Q: The target is a bacterial dTDP-4-dehydrorhamnose 3,5-epimerase: MIIEETRFPGLFVIQPKVFEDERGYFFESFSAVNFEKATGIKADFVQHNQSKSSKGVLRGLHFQREPYTQAKLVRVLSGTILDVVVDLREGSPTYQQHFSIEMSAEDKKQLFVPRGFAHGFVILSETAEFFYCVDRPYAPNFDDGIRFDDNSLNIDWKLDKLSLILSEKDKALGSLADAAGKFKF

The starting minibinder is: MADFIDLEDEEDRRALARLLRSPASEEAVERFAAFLRRLIRKAKTPAQRRRLEVALESLQSGWELWRGR

Co-folded model of the target and the binder:
Amino acid sequence: MIIEETRFPGLFVIQPKVFEDERGYFFESFSAVNFEKATGIKADFVQHNQSKSSKGVLRGLHFQREPYTQAKLVRVLSGTILDVVVDLREGSPTYQQHFSIEMSAEDKKQLFVPRGFAHGFVILSETAEFFYCVDRPYAPNFDDGIRFDDNSLNIDWKLDKLSLILSEKDKALGSLADAAGKFKF
Amino acid sequence: MADFIDLEDEEDRRALARLLRSPASEEAVERFAAFLRRLIRKAKTPAQRRRLEVALESLQSGWELWRGR
């Protein structure tokens, strides 16, 4: 697996070498041993989640407050998404900036998101199946977030805003400013 | 600033994308290994070098696993 650090400290893009012949394909999707060798990060993913959603569905931007902050490993099992993360770590050189990446089942990219980021995604294909692992379990009393259309972030979701489909909870999320001071770098 | 600190060169990024999808053959794996060795020699930081060294090790062990199946 090819592991590249982004300009956001601790945010890594992971790409596999796919071995393919007439029978199909094989690849190493994730190796915790090799990830630790490459990054020094000991990943302990205790919960795995999977969903399927239709085009224009947008989920996020989510984080869990301390002590239930999460690192995430994210991938796409079918279709294509835009994945977006926001650095909420006060003192980070990328504090309050966002990173966007298109990810698909075809490209087999994974994103490792360290603790202290807000995370969201939008479905770009007709449907997509989203799979992610977290290092701390879901804690609903600590669930928090930033609204997708925060004016200071000005995230380009690649679709017409009127075509986006959000839950009522996600429509009611606060601003980037409301999330300030929640994490330290 | 570029979004990545490891591969800033666009020709290297295009070459990587092609090699990630190259055929499952010993020749193609050796071309990919040679590319990774070039990137290791060009690495600007110890951290970047280490990630590229792990990539080379992962490629070689993945090839051994695949060709035995």

Where do they meet?

A: The binder's opening loop runs along target Glu4 to Arg7. Its first two helices lie against target Ile2, Gln15 and Lys17, while its third covers target Phe19, Phe26 and the helix bearing Ala38. All structures and binding outcomes here are computational estimates, not measurements.

Q: Taking the starting design as the baseline, what does Ile5→Val + Phe35→Ala + Trp66→Val do to the binder?

A: It is expected to reduce affinity. Binder Ile5 originally lies against target Glu5 and Arg7, and Trp66 against target Phe19 and Phe26; Phe35 has no lasting contact. All three side chains shrink, but the variant cannot be placed reliably, leaving the cause open.

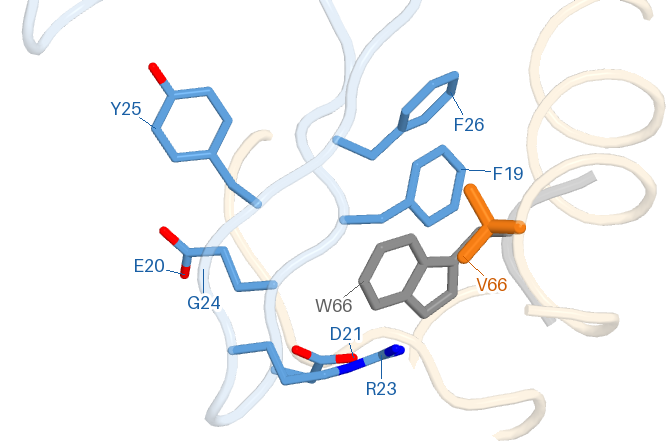
Trp66→Val near target Phe19 and Phe26, with the old side chain gray, the new one orange and target residues blue. Each close-up shows one of several predicted models, with close polar atoms joined by dashes; the discussion ignores those that don't recur across predictions.

Q: What about Leu19→Arg + Leu20→Ile + Arg21→Thr + Glu57→Asn?

A: This round is also expected to reduce affinity. In helix 1, Arg19 and Ile20 gain backbone hydrogen bonds to target Lys17, but Thr21 loses arginine's bond to the target's Glu106 backbone. Binder Ser22 loses a bond too, and Asn57 has no steady partner. The losses may outweigh the gains.

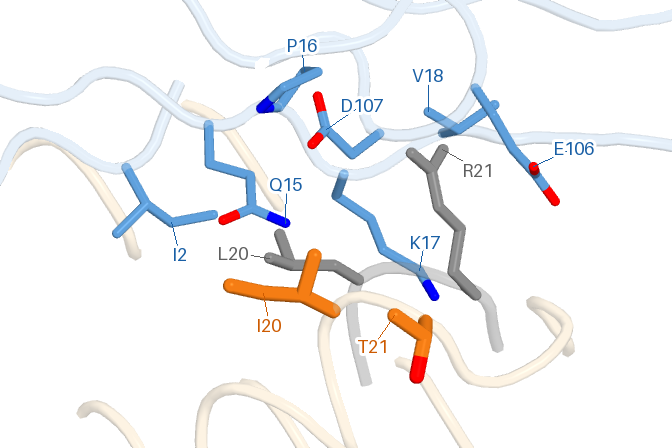
Leu20→Ile + Arg21→Thr near target Gln15, Lys17 and Glu106.

Q: And Ile5→Arg + Leu19→Gln + Leu36→Lys + Arg51→Ala?

A: A large reduction in affinity is expected, and the new contacts are uncertain. Alanine cannot reproduce the salt bridge from binder Arg51 to target Glu5, and Arg5 might repel target Arg7.

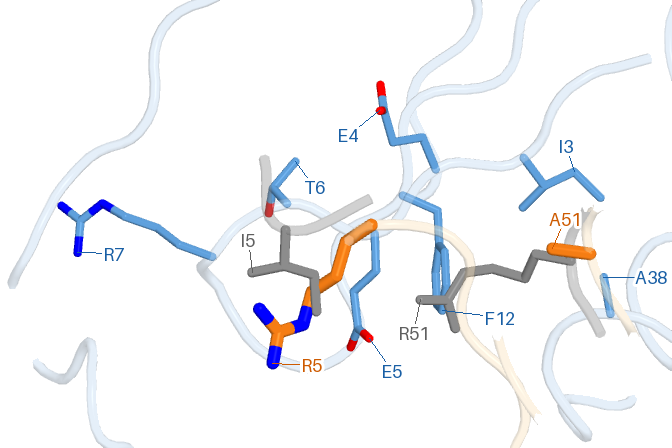
Ile5→Arg + Arg51→Ala near target Glu5, Arg7 and Phe12.

Q: How does Asp6→Tyr + Arg50→Glu + Trp63→Ile + Trp66→Ser fare?

A: It is expected to reduce affinity. Both tryptophans, on helix 3, cover target Phe19 in the baseline. Losing their broad rings plausibly hurts, though no dependable arrangement emerges to show it.

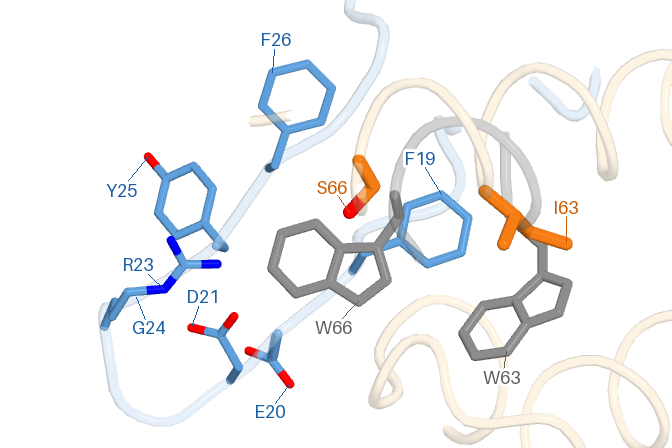
Trp63→Ile + Trp66→Ser near target Phe19 and Phe26.

Q: What does Leu7→Ile do alone, in the opening loop?

A: It is expected to enhance affinity, and joins the baseline. Leucine only grazes target Glu4, whereas isoleucine settles against it. Branching nearer the backbone may fit this spot better.

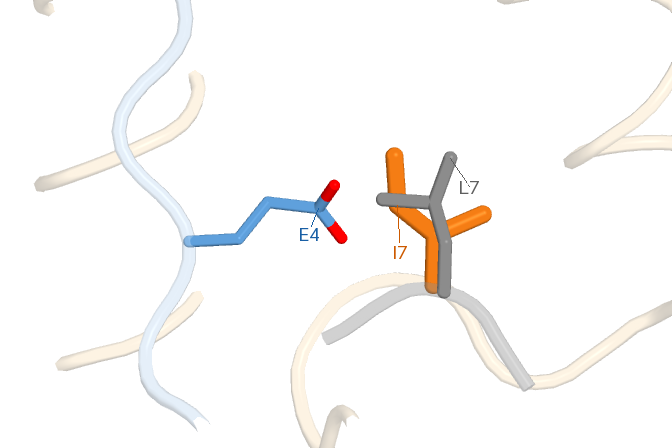
Leu7→Ile beside target Glu4.

Q: What follows from Ser22→Tyr + Gly62→Phe + Trp66→Ser + Arg69→Leu?

A: Sharply reduced affinity is expected, with no trustworthy placement. Ser66 gives up the ring lying on target Phe19 and Phe26, while Phe62 might crowd a surface that glycine only skims.

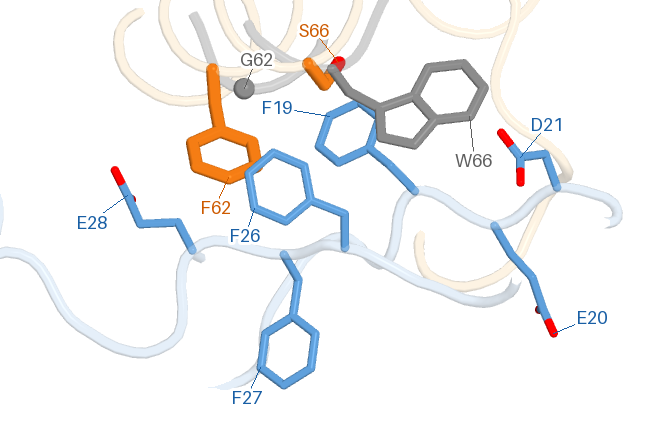
Gly62→Phe + Trp66→Ser near target Phe19, Phe26 and Glu28.

Q: And Ile5→Trp + Leu20→Ala + Arg51→Pro?

A: This is expected to reduce affinity greatly. The resulting geometry is unclear, but proline probably disturbs helix 3 while removing arginine's contacts with target Ile3, Glu5 and Phe12. Ala20 also offers target Gln15 less surface.

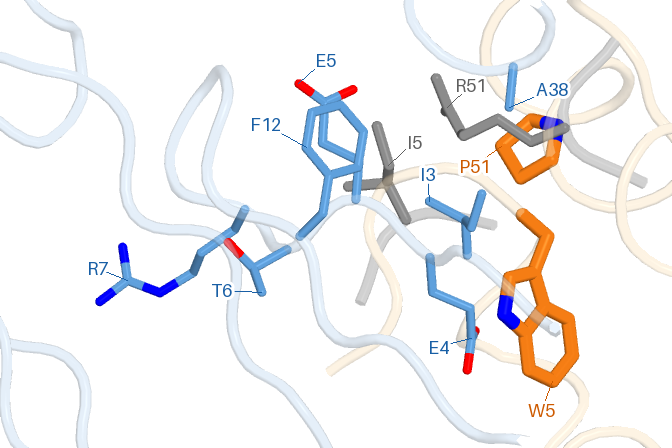
Ile5→Trp + Arg51→Pro, overlaid on the earlier pose, near target Glu5, Arg7 and Phe12.

Q: What about Arg13→Tyr, in helix 1?

A: The edit is expected to reduce affinity. Arginine forms a salt bridge with target Glu4, which neutral tyrosine merely brushes. That charge pairing appears valuable, since a new bridge from binder Asp3 to target Arg7 does not make up for it.

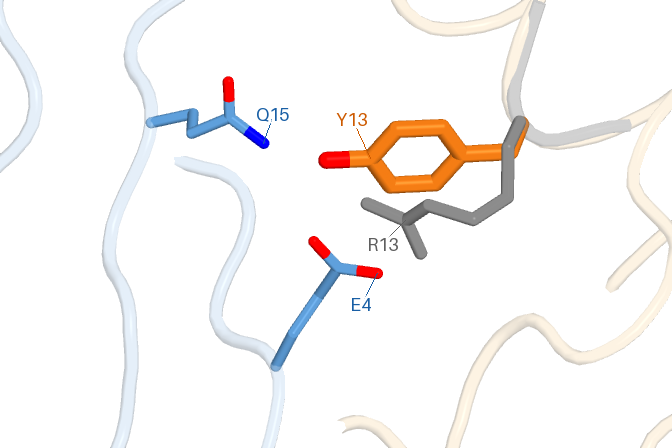
Arg13→Tyr beside target Glu4 and Gln15.

Q: How about Leu16→Pro + Leu19→Phe + Glu57→Gln + Arg69→Gly?

A: Expected affinity falls steeply, and the binder's position is unresolved. Pro16 may distort helix 1, and Gln57 lacks the charge for the baseline's salt bridge to target Lys37.

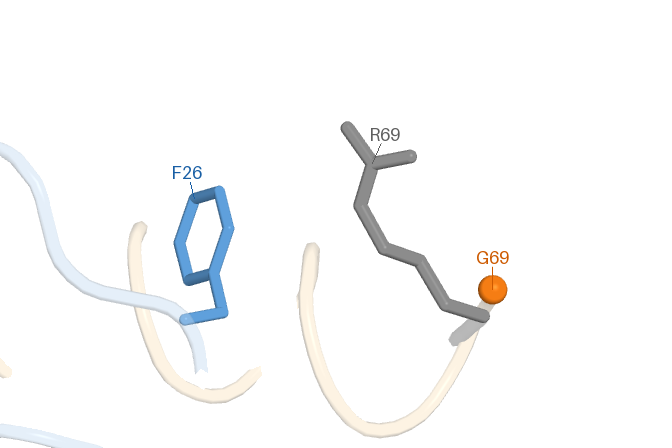
Arg69→Gly near target Phe26.

Q: What happens with Phe4→Ile + Phe32→Tyr + Arg50→Pro + Ala55→Ile?

A: Together they are expected to reduce affinity severely. Binder Phe32 and Ala55 meet target Ile2, where larger replacements may not fit, and Phe4 meets target Val13. Pro50 could also kink helix 3. Without a credible pose, these remain guesses.

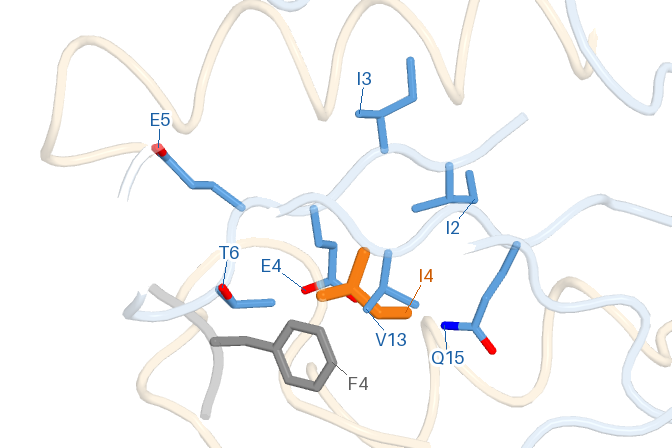
Phe4→Ile, overlaid on the earlier pose, near target Glu4, Thr6 and Val13.

Q: And Leu16→Ser + Ser58→Leu + Trp66→Glu?

A: Much lower affinity is expected, with no reliable picture of the complex. Leucine cannot supply serine's side-chain hydrogen bond to target Glu28, and Glu66 would bring negative charge near target Asp21.

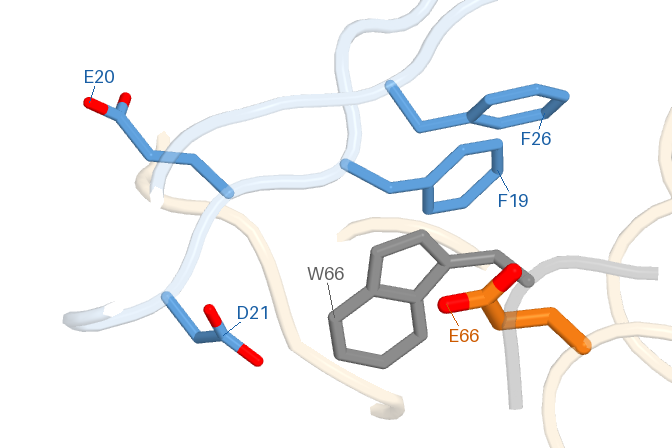
Trp66→Glu, overlaid on the earlier pose, near target Phe19, Asp21 and Phe26.

Q: What does Leu16→Tyr do by itself?

A: It is expected to reduce affinity. Tyrosine rests against target Ile2, which leucine scarcely reaches in this baseline, and binder Leu20 gains a backbone hydrogen bond to target Lys17. These added contacts do not explain the result.

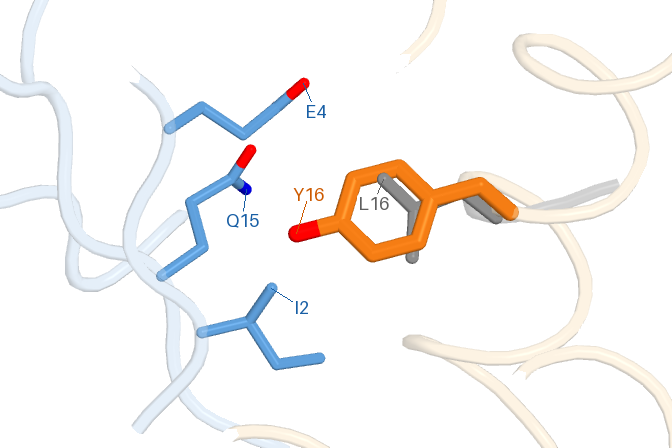
Leu16→Tyr near target Ile2, Glu4 and Gln15.

Q: How does Asp6→Glu + Phe35→Val + Trp66→Phe compare?

A: Expected affinity is essentially unchanged, so the baseline stays. Phe66 keeps tryptophan's contacts with target Phe19, Asp21 and Phe26, suggesting a smaller ring can serve. Glu6 gains a backbone hydrogen bond to target Glu4 but brings like charges together, and Val35 stays off the interface.

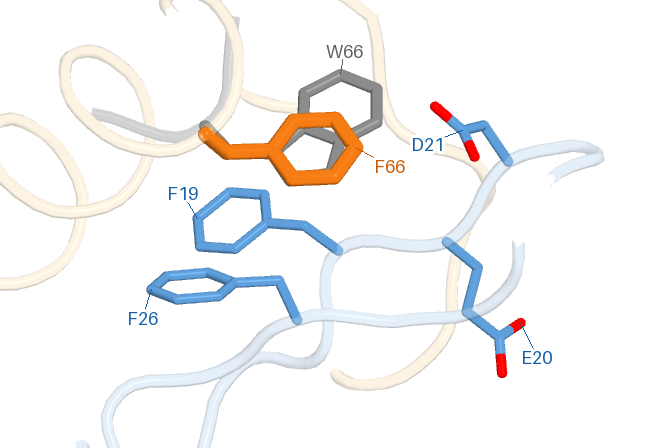
Trp66→Phe near target Phe19, Asp21 and Phe26.

Q: What about Ala24→Met + Ser58→Thr + Leu65→Met?

A: Reduced affinity is expected. Met24 adds contact with target Lys17, and Met65 stays on target Phe26. Thr58 touches target Asn34 but loses the hydrogen bond to target Glu28, which may be the costly part.

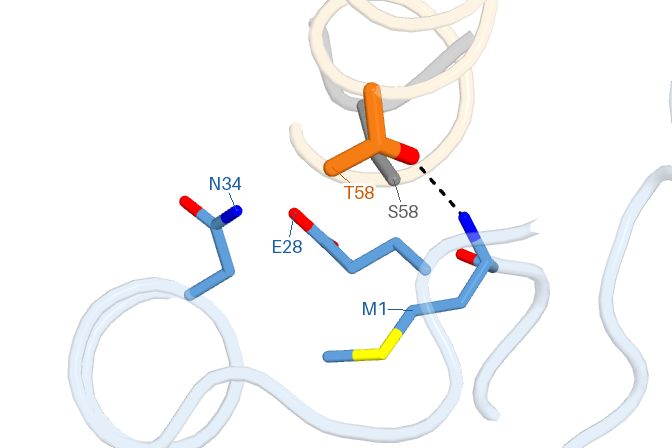
Ser58→Thr near target Met1, Glu28 and Asn34.

Q: And Phe4→Met + Asp6→Glu + Trp66→Val?

A: This round is expected to enhance affinity, and all three edits enter the baseline. Flexible Met4 keeps target Val13 and reaches target Phe99, perhaps fitting that hydrophobic surface better. Glu6 adds packing against target Glu5 despite their like charges. Val66 still touches target Phe19 and Phe26, so a ring seems unnecessary there. No single edit can take the credit.

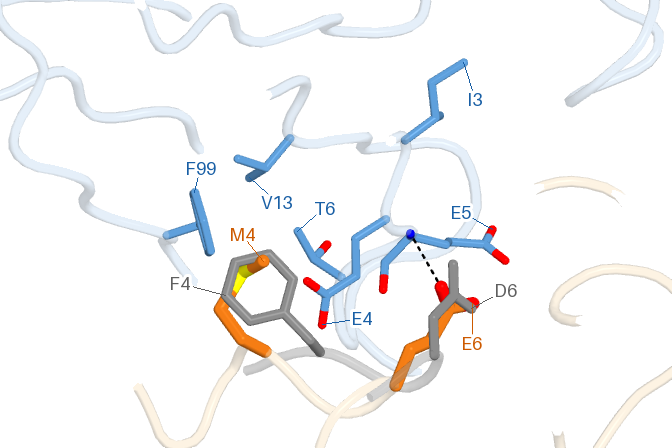
Phe4→Met + Asp6→Glu near target Glu5, Val13 and Phe99.

Q: What comes of Ile5→Val + Arg13→Met + Arg21→Lys?

A: It is expected to reduce affinity sharply. Val5 loses isoleucine's hold on target Thr6 and Arg7, while Lys21, like the arginine it replaces, makes only glancing contact. Met13 loses the salt bridge to target Glu4, echoing Arg13→Tyr.

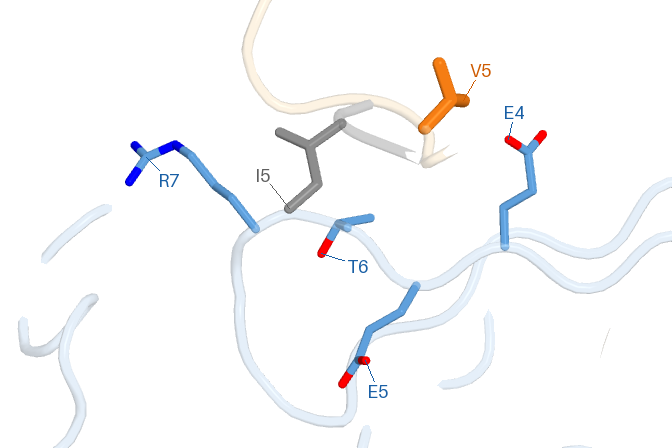
Ile5→Val near target Glu5, Thr6 and Arg7.

Q: How about Ser22→Ala + Ala47→Gly + Gly62→Gln + Arg69→Leu?

A: Enhanced affinity is expected, making this the baseline. Gln62 reaches target Phe19 and hydrogen-bonds to the target's Glu28 backbone. Leu69 trades a backbone bond to target Arg23 for hydrophobic contact with target Phe26. Ala22 keeps only its backbone bond to target Lys17, and Gly47 grazes target Ala38. Fuller coverage of the aromatic patch may explain the gain, though no edit is isolated.

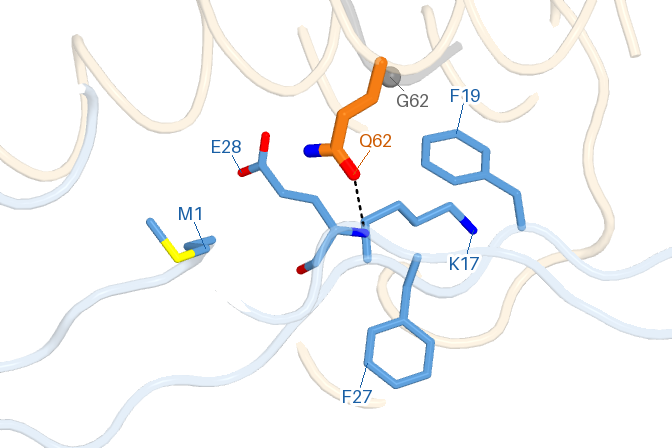
Gly62→Gln near target Phe19 and Glu28.

Q: Which design is best overall?

A: That one, which is expected to enhance affinity greatly over the start. It carries Phe4→Met + Asp6→Glu + Leu7→Ile + Ser22→Ala + Ala47→Gly + Gly62→Gln + Trp66→Val + Arg69→Leu.

Its sequence is: MADMIEIEDEEDRRALARLLRAPASEEAVERFAAFLRRLIRKAKTPGQRRRLEVALESLQSQWELVRGL

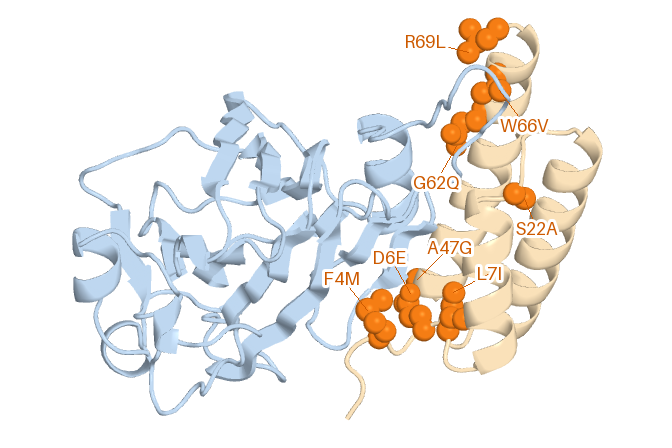
The final complex, with the target pale blue, the binder pale orange and side chains that differ from the start as orange spheres.

Q: What does this target want from a binder?

A: The predictions favor an opening loop with hydrophobic Met4, Ile5 and Ile7, supported by complementary charges: binder Asp3 with target Arg7, and binder Arg13 with target Glu4. Single edits support Ile7, Arg13 and Leu16; the other preferences rest on contacts and combined edits.

Further along, they favor keeping binder Arg21 near target Glu106, Phe32 on target Ile2, and Arg51 and Val54 against target Ala38. Target Glu28 appears to suit hydrogen-bond donors, here Ser58 and Gln62. Target Phe19 and Phe26 suit nonpolar cover, supplied by binder Leu59, Trp63, Leu65, Val66 and Leu69.

They disfavor tyrosine at binder position 13 or 16. Less certainly, since these edits never appear alone, they disfavor prolines in helices, serine or glutamate at binder position 66, and replacing binder Ile5, Arg51 or Ser58.